The starting design is a nanobody set against a DUF2849 domain-containing protein from Alphaproteobacteria. All structures and outcomes here are computed, not measured.

Target sequence: MKTITANRLVDGDVVWLGHNGEWVEFVEAAWILNTDEDMTSALDFAKAGEDKQYVLGTYAIDLELKDGHLQPKSLKERIRAQGPTTRLDLGKQAERHLRSA

Starting nanobody: EVQLVESGGGLVQPGGSLTLSCAASGSISSILMLAWYRQAPGKKRELVAGITSSGKLYYMDSVKGRFTISRDNAKNSVYLQMNSLRAEDTAVYYCAAFLFLPGEDYFLSVYWGQGTLVTVSS

Predicted starting complex, target first:
């Protein structure tokens, strides 16, 4: 399983490519790329996002399901997605408590 | 570990000029982009200007023609020349580095400086 990640230029925040070419702020909403056709479409959206100066540094990452939850396979990508494991008051993991509005 | 050190902020009159400087140091393999962001009271942090390792430039619309970003690759440093300053340019200015760390698979990290205050006031 794969998805595309980048940084949003306007504020520097971490984002992932969602369905229909939208950029989402939480990895749980990312578009899961299962086919070569999915990957081709995703790379086109990523290029468009860079050309429009919306995002910087688009690249693919591996995802996994752990205990029914979608997360990045690598520790470093999990830290991008959640925040440092030693500081639960930092990063997107802290922001999730505020996302229900 | 990467550190960013900003300097050059201060008080200036409208129409004046300032130059901000930022040096990146530490264990880095390459820098993709160096940028300046700013945050005014009660506003979200926003990109002011950025320059990539390939020399591609980014500017917010309100600073085009007044601000110039440049870099010194040998020193891993970035500069922001700010001319024709206005009261609305008053903010804390943050240096940001988008980079890769040594010895890892490619993944993009962002590091932030502690900020330098620019006040534009008569």
């Amino acid at each position: 399983m794969k998805t595309i990640t980048a940084n949003r230029l306007v504020d520097g925040d971490v984002v992932w490519l969602g369905h229909n070419g939208e950029w989402v702020e939480f990895v749980e909403a990312a578009w899961i790329l299962n086919t070569d056709e999915d990957m081709t479409s995703a790379l086109d959206f990523a290029k468009a996002g860079e050309d429009k100066q919306y995002v910087l540094g688009t690249y693919a990452i591996d995802l996994e399901l752990k205990d029914g939850h979608l997360q990045p396979k690598s520790l470093k990508e999990r830290i991008r997605a959640q925040g440092p494991t030693t500081r639960l008051d930092l990063g997107k993991q802290a922001e999730r408590h505020l996302r229900s509005a | 570990e990467v550190q960013l050190v900003e300097s050059g902020g201060g008080l200036v009159q409208p129409g004046g000029s300032l130059t901000l400087s930022c040096a990146a140091s530490g264990s880095i393999s390459s820098i993709l982009m160096l940028a300046w962001y700013r945050q005014a009271p009660g506003k979200k942090r926003e990109l002011v200007a950025g320059i990539t390792s390939s020399g591609k430039l980014y500017y917010m619309d309100s600073v085009k023609g007044r601000f110039t970003i440049s870099r010194d690759n040998a020193k891993n440093s970035v500069y922001l020349q700010m001319n024709s300053l206005r009261a609305e340019d008053t903010a804390v200015y943050y240096c940001a580095a988008f980079l890769f760390l040594p010895g890892e698979d490619y993944f993009l990290s962002v590091y932030w400086g502690q900020g330098t205050l620019v006040t534009v006031s008569s």

Residues are numbered sequentially along each chain, not by an antibody scheme. The binder's framework residues Tyr37 and Leu47 hydrogen-bond to the backbone of a target loop at Leu9 and Val10. Binder Leu32, Met33 and Phe98 gather around target Leu56, while the binder's CDR3 loop reaches the target helix carrying Lys76, Glu77 and Arg80. Swaps are made in the parent sequence, the best binder so far.

## Design 1: Two isoleucines

Problem: Met33 touches target Leu9 and Leu56. Leu108 rests on target Gly57, its backbone bonding to Tyr59 and Arg80. What do Met33Ile and Leu108Ile do?

Solution: Computed binding goes down sharply, and no reliable pose emerges. Isoleucine's branching near the backbone may fit poorly at either site.

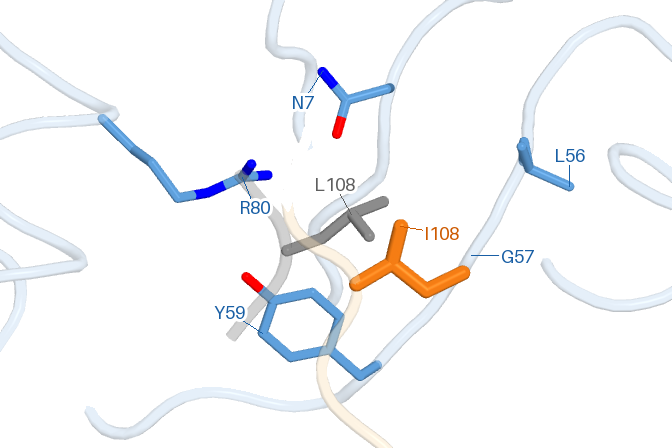
Leu108Ile near target Asn7, Gly57 and Tyr59, with the old side chain gray, the new orange and target residues blue. These views use one predicted model apiece and draw its polar contacts as dashes; the description keeps to bonds found in a majority of the models.

## Design 2: Along CDR3

Problem: Phe107 lies against the target helix, and Val110 grazes target Asn7. How do Phe107Tyr, Leu108Met and Val110Tyr fare?

Solution: The predicted effect is strongly negative. Without a dependable pose, contacts cannot explain why.

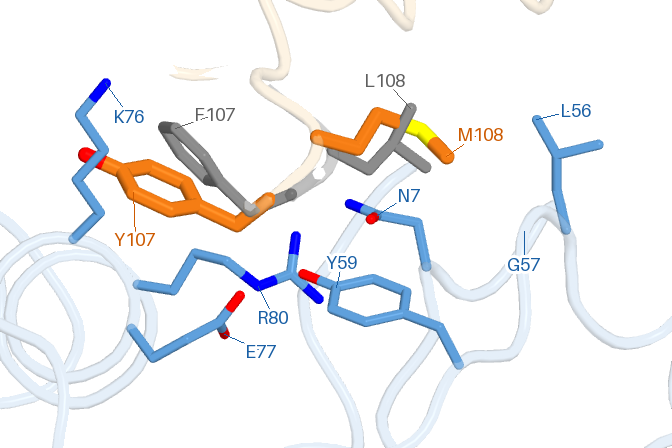
Phe107Tyr and Leu108Met, overlaid on the parent's pose, near target Tyr59, Lys76 and Arg80.

## Design 3: Opposite charges

Problem: Phe98 contacts target Asn7, Gly12 and Leu56. What if Phe98Met joins Phe107Arg at the helix and Leu108Asp beside target Gly57?

Solution: The trio is predicted to weaken binding. The pose is uncertain, but burying charges where hydrophobic side chains sat may be costly.

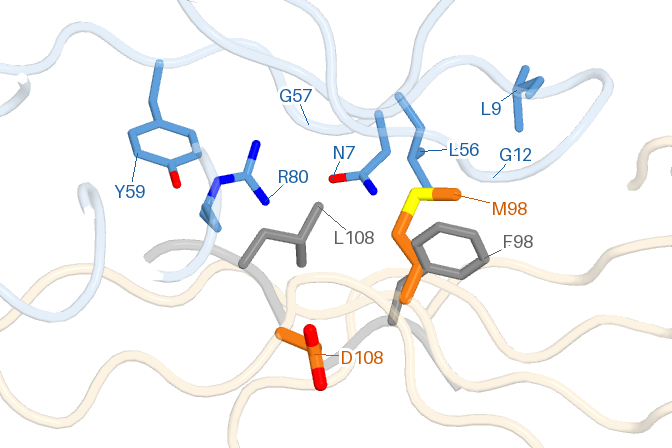
Phe98Met and Leu108Asp, overlaid on the parent's pose, near target Asn7, Leu56 and Tyr59.

## Design 4: An amide at 108

Problem: Tyr58 touches target Leu9 and Gln53, Phe100 has no stable contact, and Leu108 sits on target Gly57. What follows from Tyr58Ile, Phe100Met and Leu108Gln?

Solution: Computed binding goes up, and this becomes the parent sequence. Gln108 hydrogen-bonds to target Asn7 and the backbone of Leu56 and Gly57, while Met100 settles against target Gly57 and Tyr59. Ile58 keeps only target Gln53, and binder Glu104 loses its salt bridge to target Lys76. Glutamine's amide can both donate and accept hydrogen bonds, which plausibly suits exposed backbone, though no swap is isolated.

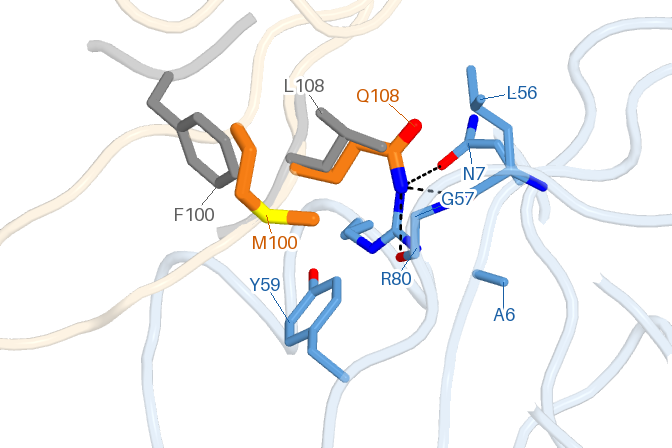
Leu108Gln and Phe100Met beside target Asn7, Leu56, Gly57 and Tyr59.

## Design 5: Neighboring rings

Problem: Tyr106 and Phe107 now both touch target Tyr59, with Phe107 also on target Lys76. What about Tyr106Pro and Phe107Tyr?

Solution: They are predicted to weaken binding greatly. Pro106 has no lasting contact, Tyr107 only brushes target Arg80, and Gln108 loses its bonds to target Leu56 and Gly57. Together, the swaps may shift the loop.

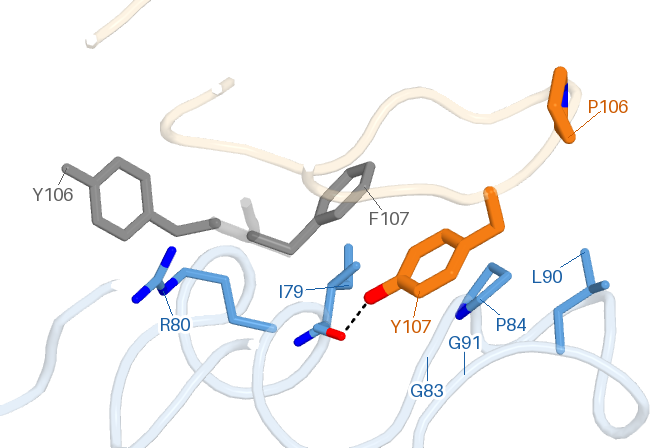
Phe107Tyr and Tyr106Pro near target Ile79, Arg80 and Pro84, with the parent overlaid on the new pose.

## Design 6: A polar trio

Problem: Phe98, Met100 and Phe107 cover target residues including Leu56, Gly57 and Tyr59. What happens with Phe98Arg, Met100Gln and Phe107Arg?

Solution: Computed binding drops steeply, leaving no trustworthy pose. Lost hydrophobic packing is a likely cause.

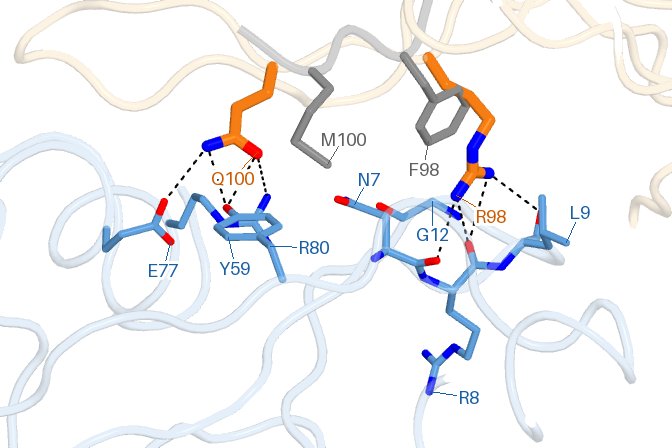
Phe98Arg and Met100Gln near target Asn7, Gly12 and Tyr59.

## Design 7: Histidine and asparagine

Problem: Gln108 bonds to target Asn7, which Val110 only skims. What do Gln108His and Val110Asn change?

Solution: The predicted effect is negative. Asn110 bonds to target Asn7, but His108 keeps only the hydrogen bond to target Gly57, and binder Met100 loses its packing. A rigid ring probably cannot reach all of glutamine's partners.

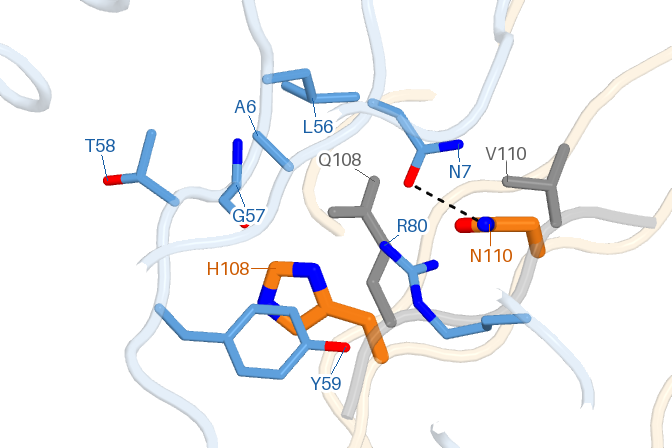
Gln108His and Val110Asn near target Asn7, Gly57 and Tyr59.

## Design 8: Leucines in CDR2

Problem: Thr52 lacks a steady partner, and Ile58 touches target Gln53. How do Thr52Leu and Ile58Leu fare?

Solution: The pair is predicted to strengthen binding and is carried forward. Leu58 meets target Leu9, which binder Leu47 releases, and Leu52 lightly touches target Leu56. Leucine may match this hydrophobic patch better.

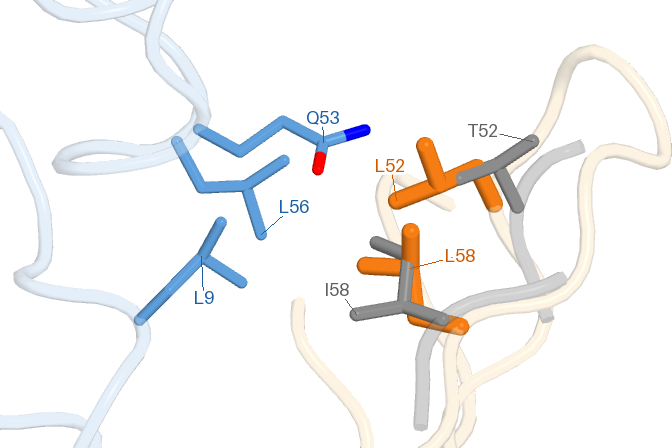
Ile58Leu and Thr52Leu beside target Leu9, Gln53 and Leu56.

## Design 9: Isoleucine and arginine

Problem: Leu58 rests on target Leu9, and Phe107 on target Lys76 and Glu77. What comes of Leu58Ile and Phe107Arg?

Solution: Computed binding goes down. Ile58 makes only glancing contacts, Arg107 holds target Lys76 without pairing with Glu77, and binder Gln108 loses several hydrogen bonds. Looser packing at either site could be responsible.

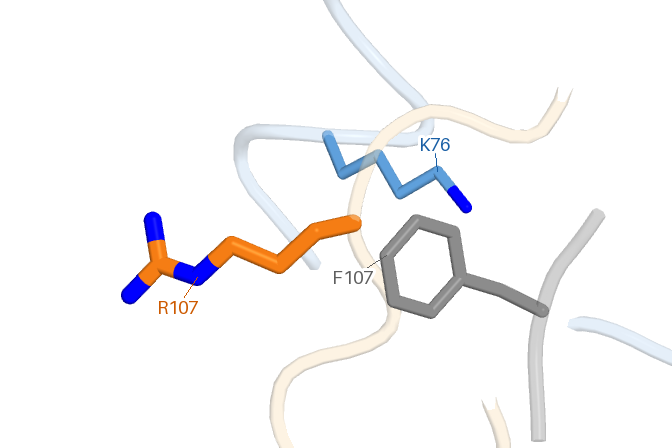
Phe107Arg beside target Lys76, with the parent overlaid on the new pose.

## Design 10: Smaller side chains

Problem: Tyr106 grazes target Tyr59 and Glu77, while Phe107 leans on the helix. What do Tyr106Ala and Phe107Leu do?

Solution: They are predicted to weaken binding. Both merely brush target Lys76, binder Met100 loses its packing, and Gln108 loses its bond to target Asn7. The smaller pair may brace the loop less well.

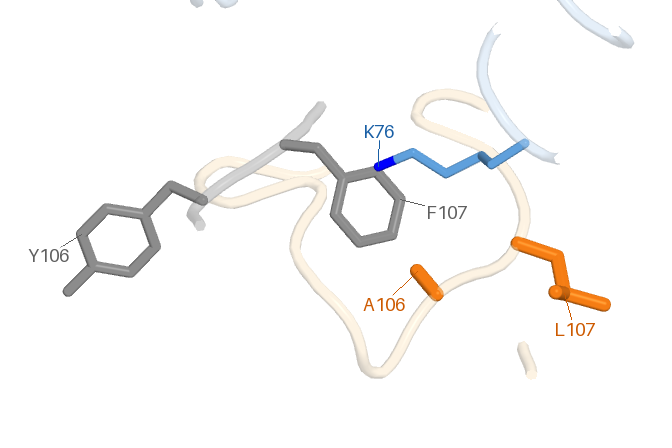
Phe107Leu and Tyr106Ala near target Lys76, with the parent overlaid on the new pose.

## Design 11: An acid in CDR1

Problem: Leu32 contacts target Leu56, and Phe107 the helix. What about Leu32Glu with Phe107Tyr?

Solution: The predicted effect is large and negative. Glu32 stays against target Leu56, Tyr107 meets target Tyr59 and Lys76, and Gln108 loses bonds to target Asn7 and Gly57. Holding a charge against leucine probably carries a desolvation cost.

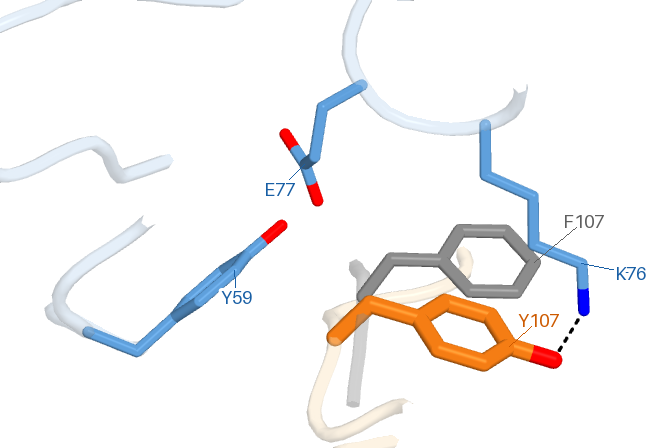
Phe107Tyr among target Tyr59, Lys76 and Glu77.

## Design 12: At the edges

Problem: Binder Lys56 and Val110 skim target Gln53 and Asn7, respectively. How do Lys56Asn and Val110Thr fare?

Solution: Computed binding falls. Thr110 bonds to target Asn7, but Asn56 has no stable contact, Gln108 loses its bond to target Leu56, and binder Lys44 nears the like-charged target Arg8. As in design 7, a polar residue at 110 may disturb its neighbors.

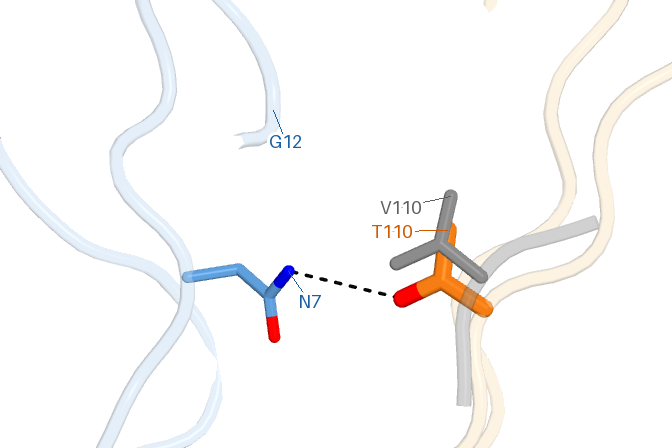
Val110Thr near target Asn7 and Gly12.

## Design 13: Two tryptophans

Problem: Phe107 lies on the helix, and Gln108 bonds to target Asn7 and nearby backbone. What follows from Phe107Trp and Gln108Trp?

Solution: Binding is predicted to weaken markedly. Both rings reach target Tyr59 and new hydrogen bonds form, but those to target Asn7, Leu56 and Gly57 vanish, along with binder Met100's packing. Bulk seems a poor substitute for the amide.

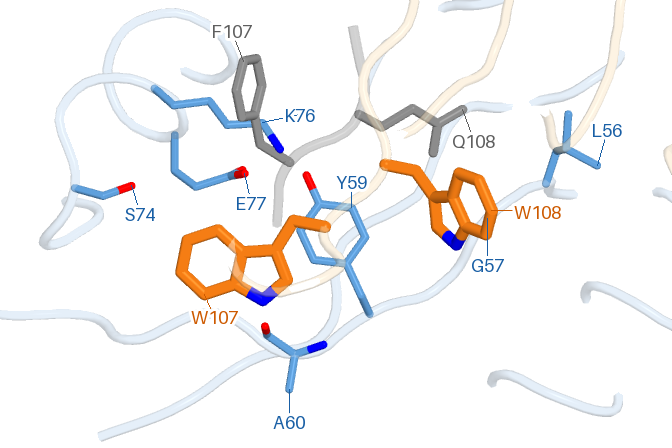
Gln108Trp and Phe107Trp near target Gly57, Tyr59, Ala60 and Lys76.

## Design 14: Leucine and tyrosine

Problem: Met33 spans target Leu9 and Leu56, and Phe107 touches target Lys76 and Glu77. What do Met33Leu and Phe107Tyr change?

Solution: Computed binding stays about level, and the parent sequence is kept. Leu33 retains target Leu56, Tyr107 meets target Tyr59 and Lys76, and binder Gln108 keeps its bonds. Earlier losses involving Tyr107 may therefore depend on the accompanying swaps.

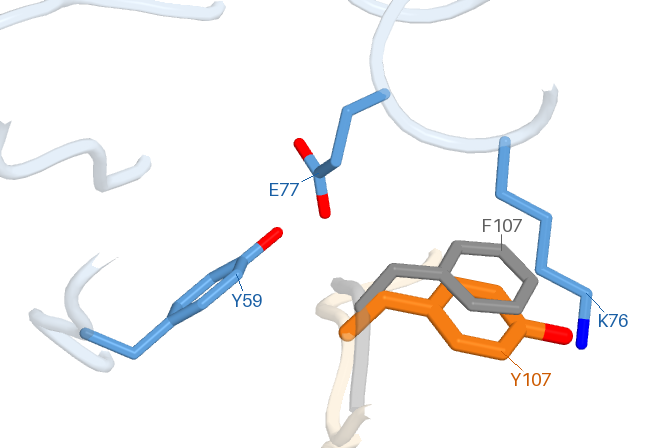
Phe107Tyr beside target Tyr59, Lys76 and Glu77.

## Design 15: Across the CDRs

Problem: Leu32 touches target Leu56, Lys56 grazes target Gln53, and Met100 covers target Gly57 and Tyr59. What happens with Leu32Phe, Lys56Asn and Met100Leu?

Solution: The predicted effect is strongly negative, and the pose is unresolved. A larger ring at 32 or branching at 100 might fit badly, but Lys56Asn could also contribute.

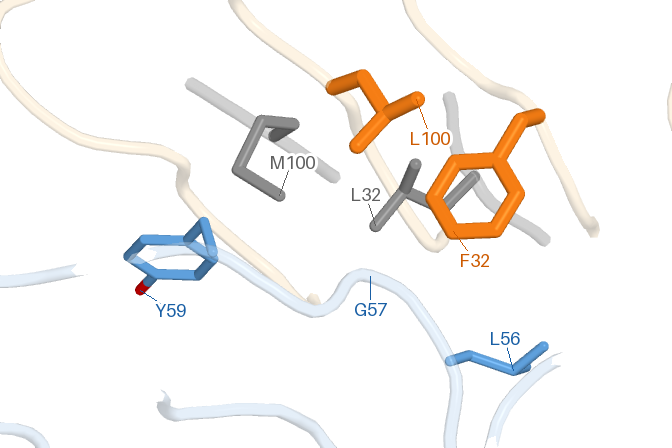
Leu32Phe and Met100Leu near target Leu56, Gly57 and Tyr59.

## Design 16: Aspartate and proline

Problem: Glu104 now has no regular partner, and Tyr106 only skims target Tyr59 and Glu77. How do Glu104Asp and Tyr106Pro fare?

Solution: Computed binding goes up, and both swaps are kept. Pro106 nestles against target Tyr59, while Asp104 makes no steady contact. Proline may stiffen the loop usefully, though design 5 suggests this depends on the surrounding sequence.

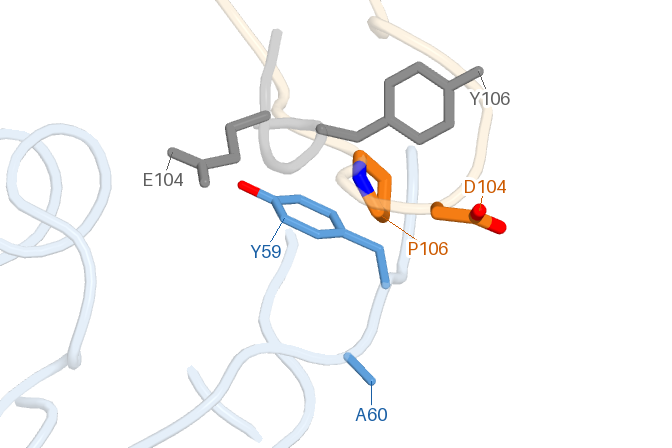
Tyr106Pro and Glu104Asp with target Tyr59 and Ala60.

## What this target wants

Design 16 is the best overall, predicted to bind far better than the start. It carries Thr52Leu, Tyr58Leu, Phe100Met, Glu104Asp, Tyr106Pro and Leu108Gln.

Final sequence: EVQLVESGGGLVQPGGSLTLSCAASGSISSILMLAWYRQAPGKKRELVAGILSSGKLLYMDSVKGRFTISRDNAKNSVYLQMNSLRAEDTAVYYCAAFLMLPGDDPFQSVYWGQGTLVTVSS

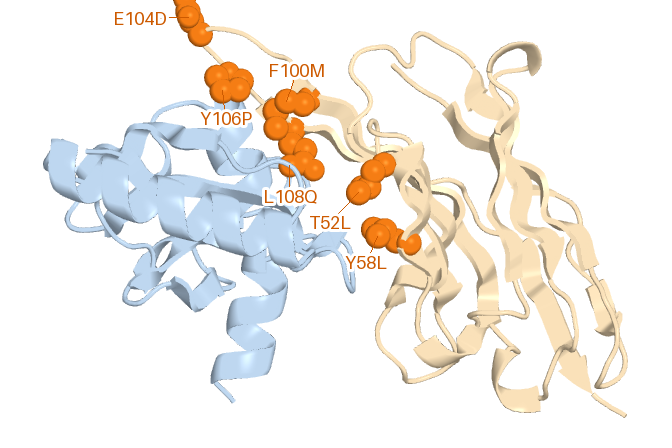
The final complex, with the target pale blue, the binder pale orange and changed side chains as orange spheres.

The predictions favor hydrophobic cover for target Leu9 and Leu56, supplied by binder Leu32, Met33, Leu58 and Phe98, next to the backbone hydrogen bonds made by framework Tyr37, Arg45 and Leu47. In CDR3, they favor an amide at 108 for target Asn7 and the Leu56–Gly57 backbone, flexible methionine at 100 and proline at 106 against target Tyr59, and phenylalanine at 107 along the helix, where tyrosine is tolerated in one setting.

Because swaps come in groups, each preference is an inference. The predictions disfavor designs with charges at binder positions 32, 98 or 107, rings at 108, or polar replacements for Val110. They also tend to disfavor new contacts gained at the expense of Gln108's hydrogen bonds.